# Mutating a minibinder against NADH-quinone oxidoreductase subunit E

The surface covered by this binder lies mostly on helices and loops near the target's N-terminus, with a small patch contributed by strands and a loop later in the chain. The target is bacterial NADH-quinone oxidoreductase subunit E, part of respiratory complex I.

Target sequence: MSAAGAPQASHPDWRESVALALVRASAARPGPLLPALHALQGHFGYVPAQAVQLLATELNLSRAEVHGVITFYDFFRTTPPGQRIVRICQAEACQAMGSAALSAHAKSRLGIDFHQTTANGAVTLEPVYCLGNCACAPAMLIDERLYGRLDAARFDALVSAEVGP

Starting minibinder, 69 residues: SNPYEEAIFQFMETPPMNEKEAVILIKLLIGWAIEKGEKKLALMLLDDVKDYLSKEEYEKYKNKIEKIN

Predicted complex (target, then binder):
């Protein structure tokens, strides 16, 4: 039990030593830039500006090449995410079951678009394209927990219970 | 293949970690750095995580790192 008394963030603060180790370990993979970016975002929650020079140096790429990859993919964040990440499935099976209406409701309820974070820092909303369980459509993740057969009322209940009103 | 690398990659593919799991990942990275002979990097990692380690754990890592040529 933490003696600090405050909730810990879901991602640790940036540490250059950890970032360097993650990038170097990732270099064992083919085409190492994407694995390195995924490793950095997976650990720190985002890819901060100082990562660009570190990646360029360690992978022998230009800063422009690294920056271009970060900005090309909607998946990469350059600012910290919210305390919870809500991912709504966009797969065709979920769209046929109403995930478009669910997504519109989520954006209205949270006041944000995909790849954005609520003003109070509680929620980042993101799309996801395969959850591996289309039988539960439409589905979403709140962090690592999967919820299915969603409608607007169930979305609101789950978000209120997991995140707060 | 390197067992630290495989464990690190498996950890990175799981959902976001709590603080305890972040410390486990950093310990794996220290092991990886020691295996690669990256003495300076291993020392930097150990310094960054030391407040989360017992005195015994810290000294074990420190001694292993000191033996890198």
């Amino acid at each position: 039990m933490s003696a600090a008394g405050a909730p810990q963030a879901s991602h640790p603060d940036w540490r250059e030593s950890v970032a360097l180790a993650l990038v170097r370990a990732s270099a064992a993979r083919p085409g190492p830039l994407l694995p390195a970016l995924h490793a950095l975002q997976g650990h720190f929650g985002y890819v901060p500006a100082q990562a660009v020079q570190l990646l360029a140096t360690e992978l022998n790429l230009s800063r422009a090449e690294v920056h271009g990859v970060i900005t090309f993919y909607d998946f990469f964040r350059t600012t910290p995410p919210g305390q919870r990440i809500v991912r709504i499935c966009q797969a065709e099976a979920c769209q046929a079951m109403g995930s478009a209406a669910l997504s519109a409701h989520a954006k209205s309820r949270l006041g944000i678009d995909f790849h954005q974070t609520t003003a109070n820092g509680a929620v980042t909303l993101e799309p996801v394209y395969c959850l591996g369980n289309c039988a539960c459509a439409p589905a979403m993740l709140i962090d690592e927990r999967l919820y299915g057969r969603l409608d607007a009322a169930r979305f609101d209940a789950l978000v209120s219970a997991e995140v707060g009103p | 293949s390197n067992p630290y690398e495989e464990a690190i990659f498996q950890f990175m593919e799981t959902p976001p970690m709590n603080e305890k799991e972040a410390v486990i990942l950093i310990k794996l990275l220290i092991g990886w750095a020691i295996e690669k002979g990256e003495k300076k990097l291993a020392l930097m990692l150990l310094d960054d995580v030391k407040d989360y380690l017992s005195k015994e754990e810290y000294e074990k890592y420190k001694n292993k790192i000191e033996k890198i040529n």

All structures and binding changes here are computed by a model, not measured at the bench. Each round mutates the template, meaning the best design so far. At the outset, the model cannot place the binder reliably on the target.

## Round 1: Glu19Asn

What happens when Glu19Asn removes a negative charge from binder helix 2?

Result: The mutation is predicted to be tolerated, with no gain, so the template stays. Neither version docks convincingly, leaving no contacts to compare.

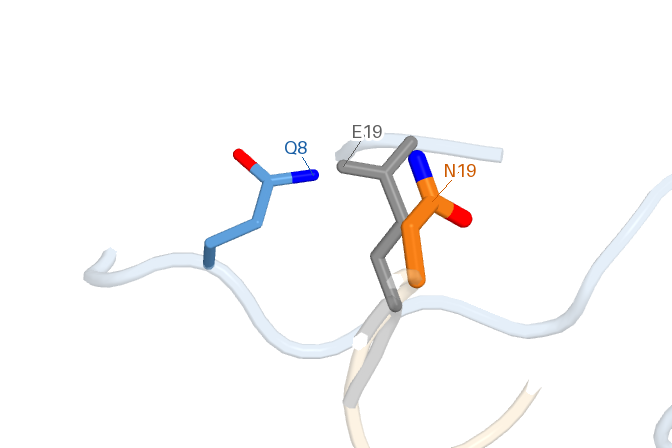
Glu19Asn near target Gln8, with the old side chain gray, the new one orange and the target blue. Here and below, any dashes link polar atoms that lie close in one sampled model; the description keeps to bonds found in a majority of the models.

## Round 2: Met12Phe

How does Met12Phe, putting a rigid ring in binder helix 1, fare?

Result: It scores below the template and is dropped. The binder's placement remains uncertain, so contacts cannot explain the decline.

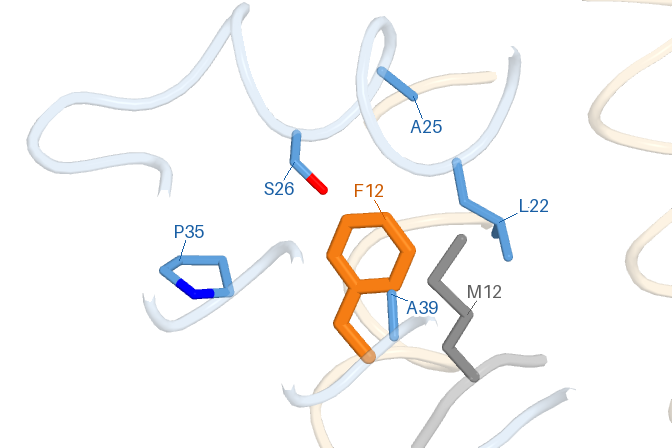
Met12Phe with target Leu22, Ala25, Ser26, Pro35 and Ala39.

## Round 3: Leu29Ala

What follows when Leu29Ala trims a side chain in binder helix 2?

Result: Binding is predicted to weaken, and leucine stays. Lost hydrophobic surface may be responsible, though neither design has a dependable interface to inspect.

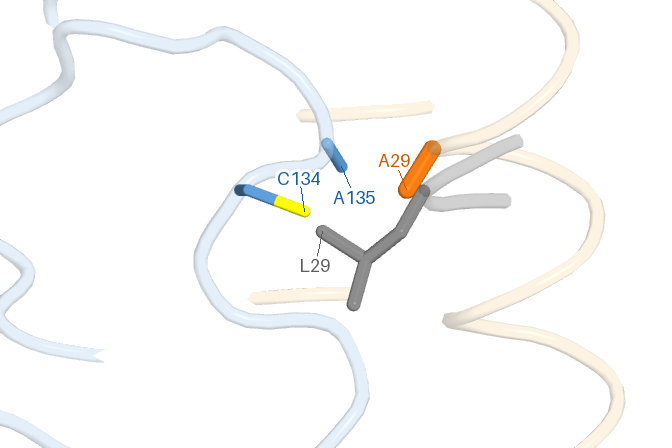
Leu29Ala in superimposed designs, with target Cys134 and Ala135.

## Round 4: Leu45Val

What follows when Leu45Val shortens a side chain in binder helix 3?

Result: Binding is predicted to strengthen, and this becomes the template. The binder now takes a defined position, with its Val45 against target Ser17 and Val18. A shorter hydrophobic side chain plausibly lets the two helices approach more closely.

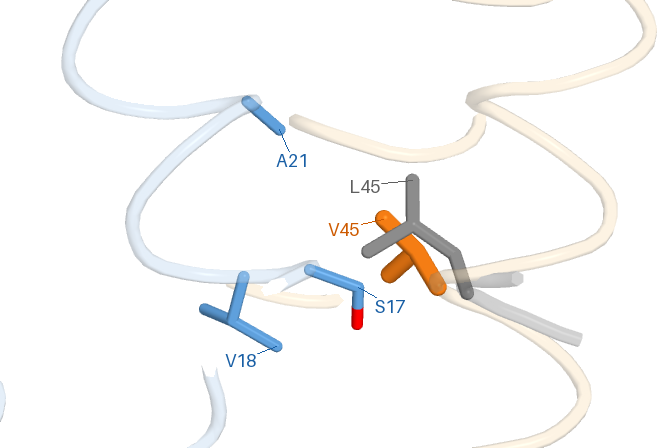
Leu45Val with target Ser17, Val18 and Ala21.

## Round 5: Pro16Thr, Leu25Trp and Asp48His

How do Pro16Thr, Leu25Trp and Asp48His act together?

Result: They are predicted to destabilize the complex greatly and are discarded. In the template, binder Pro16 grazes target Gly42 and His43, and binder Leu25 rests on target Leu22 and His43. Binder Asp48 makes a backbone hydrogen bond with target Arg15 and also hydrogen-bonds to target Ser17. The variant has no reliable placement. Crowding by tryptophan or lost hydrogen bonds could contribute, but no single mutation can be blamed.

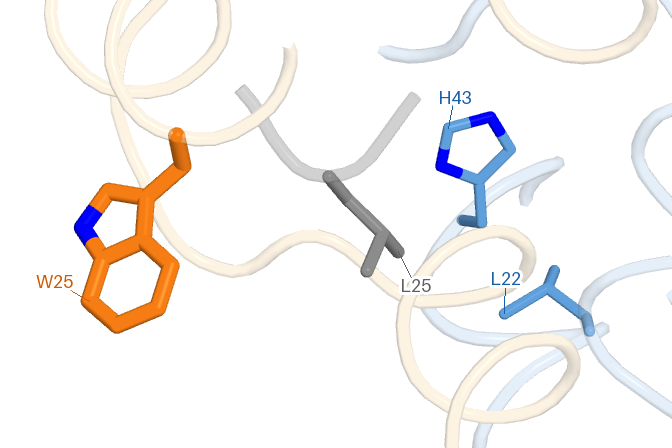
Leu25Trp in superimposed designs, with target Leu22 and His43.

## Round 6: Pro16His

What does Pro16His, in the loop after binder helix 1, do alone?

Result: The variant is far less likely to bind, by the model, and is set aside. Proline only brushes target Gly42 and His43, yet with histidine the whole docking becomes uncertain. The loop may need a compact residue here.

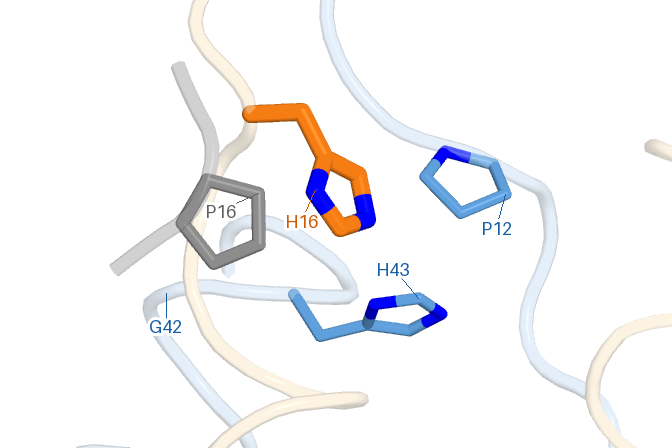
Pro16His in superimposed designs, with target Pro12, Gly42 and His43.

## Round 7: Ala22His

What is the effect of Ala22His, which adds a polar ring to binder helix 2?

Result: It is predicted to stabilize the complex greatly and joins the template. Alanine reaches only target Pro12. Histidine keeps that contact, lies against target His43 and hydrogen-bonds to it, and bonds to the backbone of target Ser10 and His43. Its ring seems to suit a site offering both packing surface and polar partners.

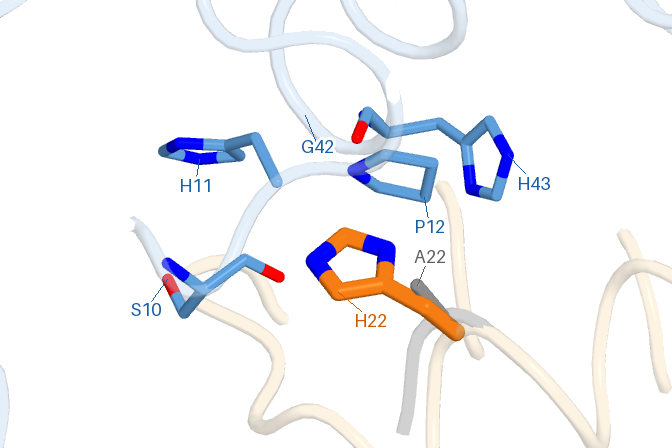
Ala22His with target Ser10, His11, Pro12, Gly42 and His43.

## Round 8: Pro3Lys, Pro15Gly and Glu19Arg

Do Pro3Lys, Pro15Gly and Glu19Arg, which remove prolines and add positive charge, change the prediction?

Result: The variant scores about level with the template, which stays. Binder position 3 has no lasting contact either way, and Gly15 gives up proline's faint touch on target Gly42. Binder position 19 trades a glancing contact with target Ser10 for one with Gln8. All three appear peripheral.

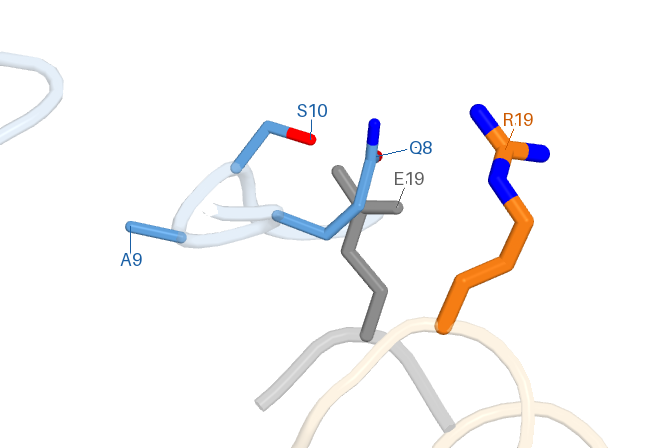
Glu19Arg with target Gln8, Ala9 and Ser10.

## Round 9: Phe9Lys, Pro16Thr and Glu19Arg

What comes of combining Phe9Lys, Pro16Thr and Glu19Arg?

Result: The set is predicted to be tolerated but is not carried forward. Binder Phe9 leans on target Arg29, whereas lysine puts a like charge beside it. Binder Glu13 loses its salt bridge to that arginine, and binder His22 its bond to the target Ser10 backbone. Perhaps in compensation, binder Thr16 settles against target Asp143 and Glu144, where proline only skims Glu144. Binder Arg19 just reaches target Ala9.

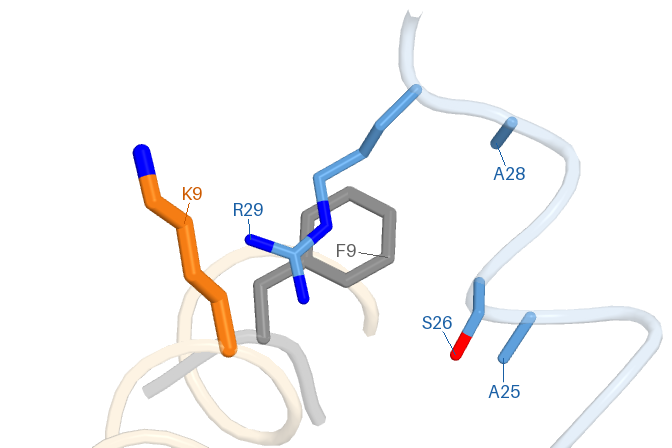
Phe9Lys with target Ala25, Ser26, Ala28 and Arg29.

## Round 10: Glu21Ala

How does the design respond to Glu21Ala in binder helix 2?

Result: It scores far below the template, so glutamate stays. Neither side chain holds a target contact, but the binder shifts: its His22 loses the bond to the target Ser10 backbone, and its Tyr52 stops packing against target Arg15. The effect appears indirect, and the contacts do not reveal its cause.

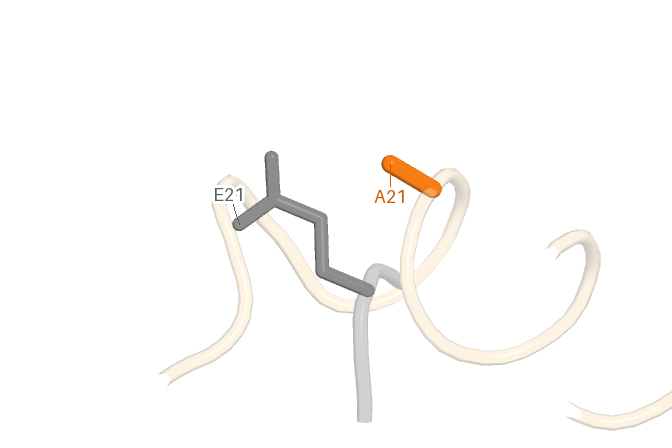
Glu21Ala in superimposed designs, with no target residue close enough to draw.

## Round 11: Phe11Ile

What happens when Phe11Ile swaps a ring for a branched chain in binder helix 1?

Result: The swap is predicted to be severely damaging and is rejected. Binder Phe11 makes no consistent target contact, yet the variant cannot be docked with confidence. The ring may support the binder's own fold.

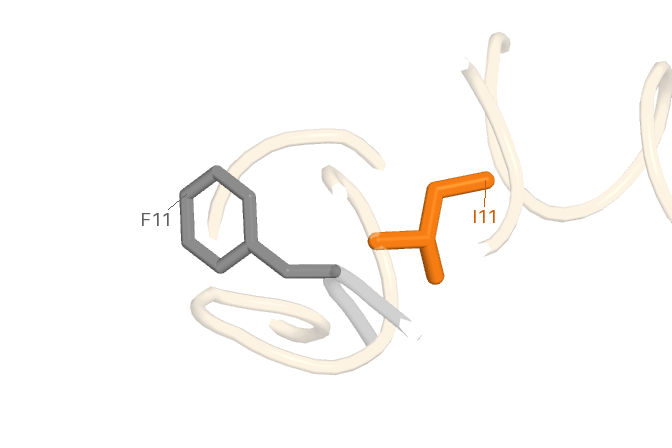
Phe11Ile, with no target residue near enough to show.

## Round 12: Pro3Lys, Met12Leu and Glu19Arg

How do Pro3Lys, Met12Leu and Glu19Arg fare as a set?

Result: They are predicted to be advantageous, and all three enter the template. Binder Leu12 keeps methionine's contact with target Ala39 but not Ser26. Binder Lys3 has no steady partner, and Arg19 lightly touches target Gln8 and Pro12. Elsewhere, binder Phe9, Pro16 and Asn18 gain packing against target Ser26, Leu141 and Glu144, respectively, while binder Ile8 leaves target Ala25. Comparison with round 8 points toward Met12Leu, but that variant also carries Pro15Gly, so the credit is uncertain.

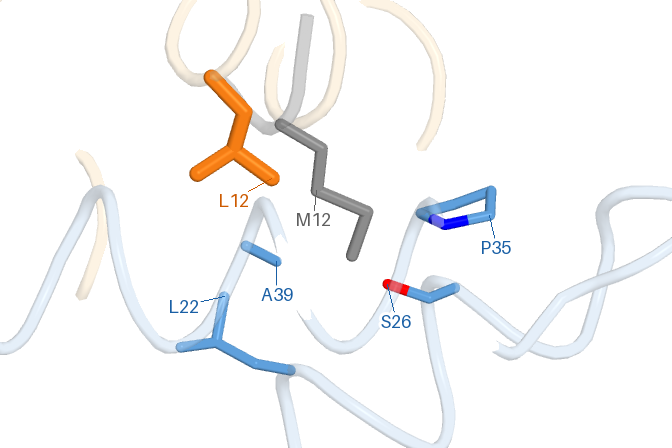
Met12Leu with target Leu22, Ser26, Pro35 and Ala39.

## Round 13: Val45Trp

What does Val45Trp do by bringing a large aromatic ring to binder helix 3?

Result: Predicted binding weakens sharply, and valine stays. Its fit against target Ser17 and Val18 gives way to an unresolved docking. As with the original leucine, the side chain is probably too large for this spot.

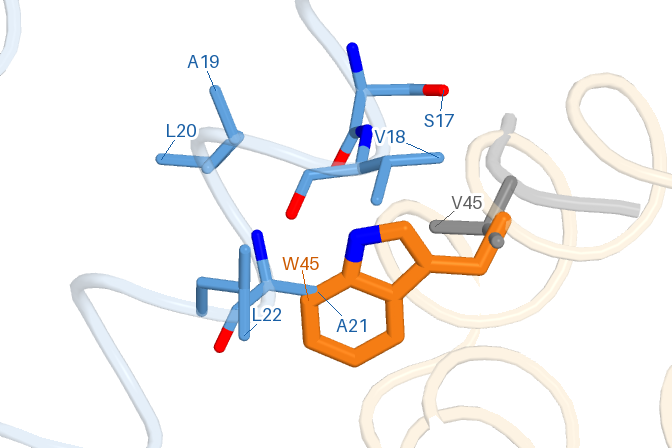
Val45Trp in superimposed designs, with target Ser17 through Leu22.

## Round 14: His22Asn

What changes when His22Asn replaces the binder's ring with an amide?

Result: The design is much less likely to bind, by the model, so histidine stays. Asparagine still meets target Pro12 and His43 and hydrogen-bonds to the latter. Binder Pro16 loses target Leu141, while binder Asp48 gains packing against target Arg15. These modest differences do not explain so large a drop.

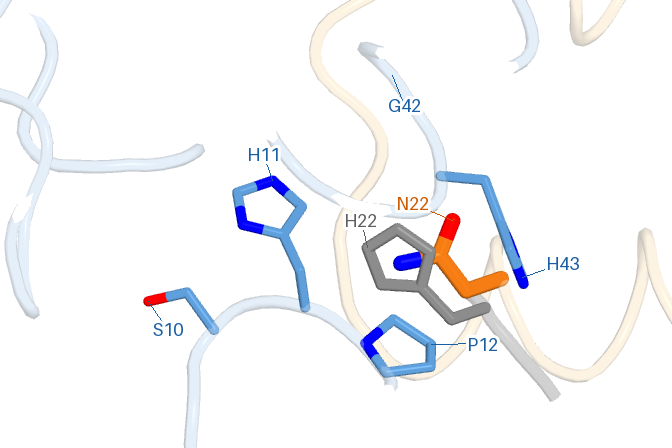
His22Asn with target Ser10, His11, Pro12, Gly42 and His43.

## Round 15: Phe9Asn, Pro16Tyr and Glu38Phe

What is the combined effect of Phe9Asn, Pro16Tyr and Glu38Phe?

Result: They are predicted to be highly damaging and are discarded. In the template, binder Phe9 covers target Ala25, Ser26 and Arg29, binder Pro16 nestles against target Arg87, Leu141 and Asp143, and binder Glu38 forms a salt bridge with target Arg24. With all three changed, no trustworthy arrangement remains, and their effects cannot be separated.

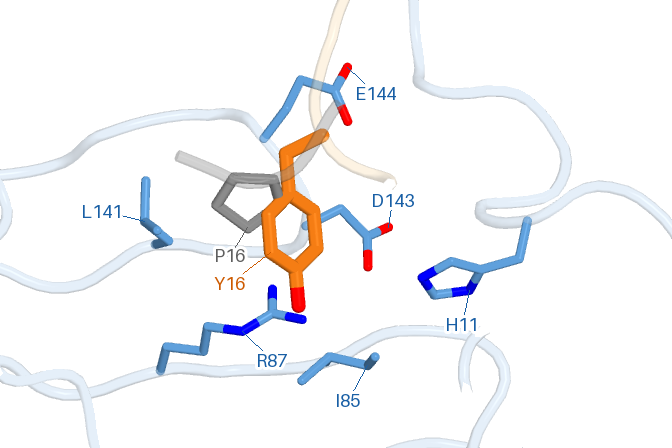
Pro16Tyr in superimposed designs, with target residues including Arg87, Leu141, Asp143 and Glu144.

## Round 16: Glu38Gln

What happens when Glu38Gln neutralizes a binder loop residue?

Result: Predicted binding is essentially unchanged, and the template keeps glutamate. The salt bridge with target Arg24 becomes a hydrogen bond, suggesting that a neutral polar partner is enough.

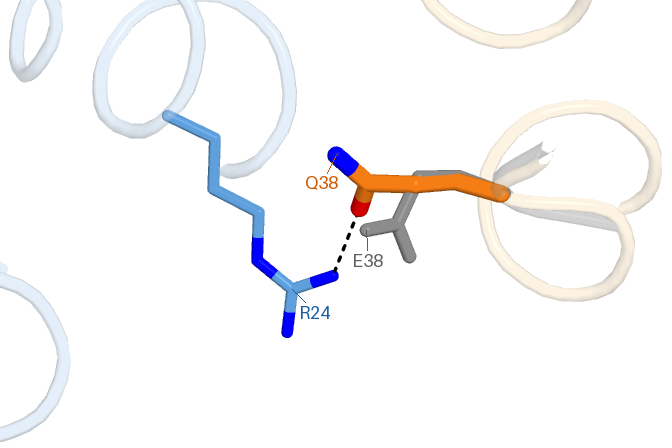
Glu38Gln with target Arg24.

## Round 17: His22Trp

How does His22Trp, which enlarges the binder's ring, compare?

Result: It scores below the template and is not kept. Tryptophan still lies against target Pro12 and His43 but lacks the hydrogen bond. Binder Glu13 loses its salt bridge to target Arg29, and binder Pro16 parts from target Arg87 and Leu141. Since asparagine keeps the bond and fares worse still, histidine's advantage may combine ring shape, size and polarity.

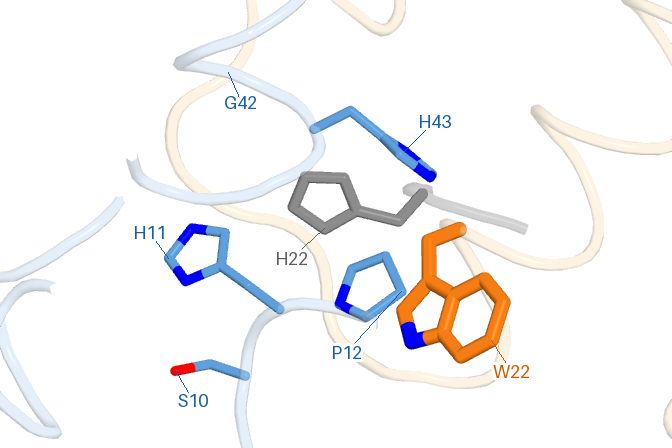
His22Trp with target Ser10, His11, Pro12, Gly42 and His43.

## Round 18: Val45Glu

What follows when Val45Glu places a charge in binder helix 3?

Result: It is predicted to destabilize the complex severely, and valine remains. The model no longer settles on a placement. Burying a carboxylate where valine meets target Ser17 and Val18 is probably costly, and glutamate is also longer.

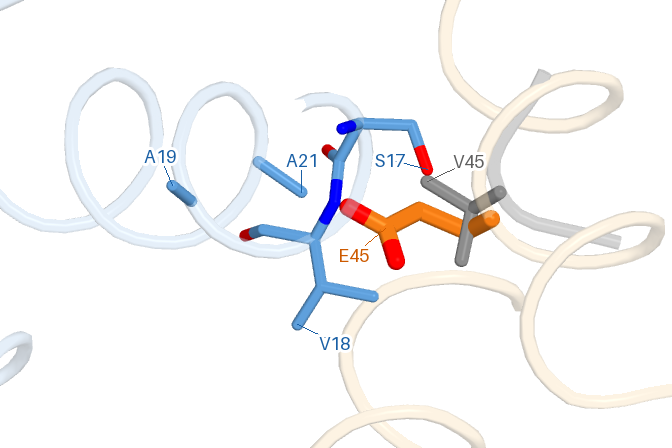
Val45Glu in superimposed designs, with target Ser17, Val18, Ala19 and Ala21.

## Round 19: Phe9Tyr, Glu13Val and His22Ala

Where do Phe9Tyr, Glu13Val and His22Ala leave the design?

Result: It scores far below the template, which stays. Binder Tyr9 retains only target Arg29, Val13 cannot form the salt bridge to it, and binder Ala22 keeps target Pro12 but loses His43. Binder Leu25 and Ile26 gain target Leu22 and Val18, respectively, while binder Pro16 loses target Arg87 and binder Val45 loses target Val18. Round 7 suggests that removing histidine contributes, though its share here is unknown.

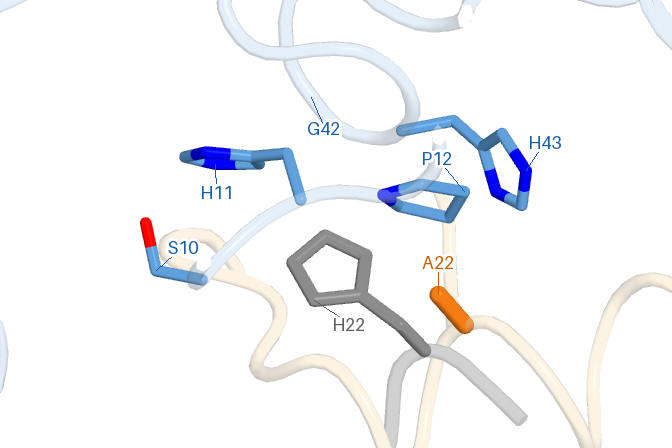
His22Ala with target Ser10, His11, Pro12, Gly42 and His43.

## The final design

The best design is the template from round 12, carrying Pro3Lys, Met12Leu, Glu19Arg, Ala22His and Leu45Val. It scores far above the start, and its interface is predicted with confidence.

Final sequence: SNKYEEAIFQFLETPPMNRKEHVILIKLLIGWAIEKGEKKLALMVLDDVKDYLSKEEYEKYKNKIEKIN

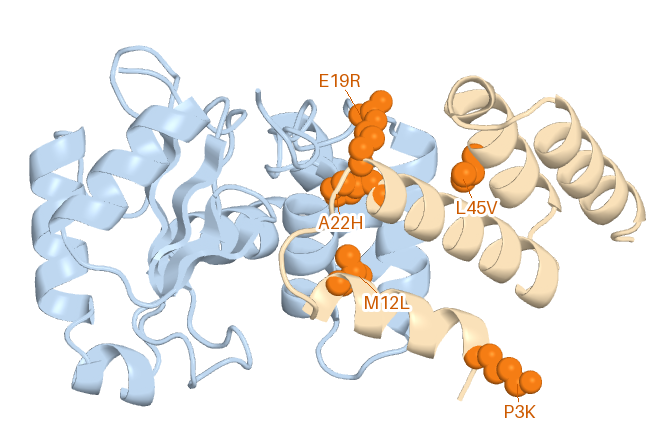
The final complex, with the target pale blue, the binder pale orange and side chains that differ from the start as orange spheres.

## What this target wants from a binder

The predictions most clearly favor a small hydrophobic side chain, valine, at binder position 45 against target Ser17 and Val18, and a compact hydrogen-bonding ring, histidine, at binder position 22 against target Pro12 and His43.

Around them, the favored design lays its nonpolar Phe9, Leu12, Leu25, Ile26, Leu29, Trp32 and Leu41 across the target's helices, with its compact Pro16 beside target Leu141. Polar groups meet the target's arginines: binder Glu13 pairs with Arg29, binder Glu38 (or glutamine) with Arg24, and binder Asp48, Asp51 and Tyr52 with Arg15. Binder Met44 and Asp48 hydrogen-bond to target Ser17. Most of these positions are not tested singly, so their preferences are less certain.

In the binder, the predictions disfavor larger or acidic residues at position 45, alanine, asparagine or tryptophan at 22, and histidine at 16. On the starting design, they also disfavor phenylalanine at 12 and alanine at 29. They favor keeping binder Phe11 and Glu21, even though neither steadily touches the target.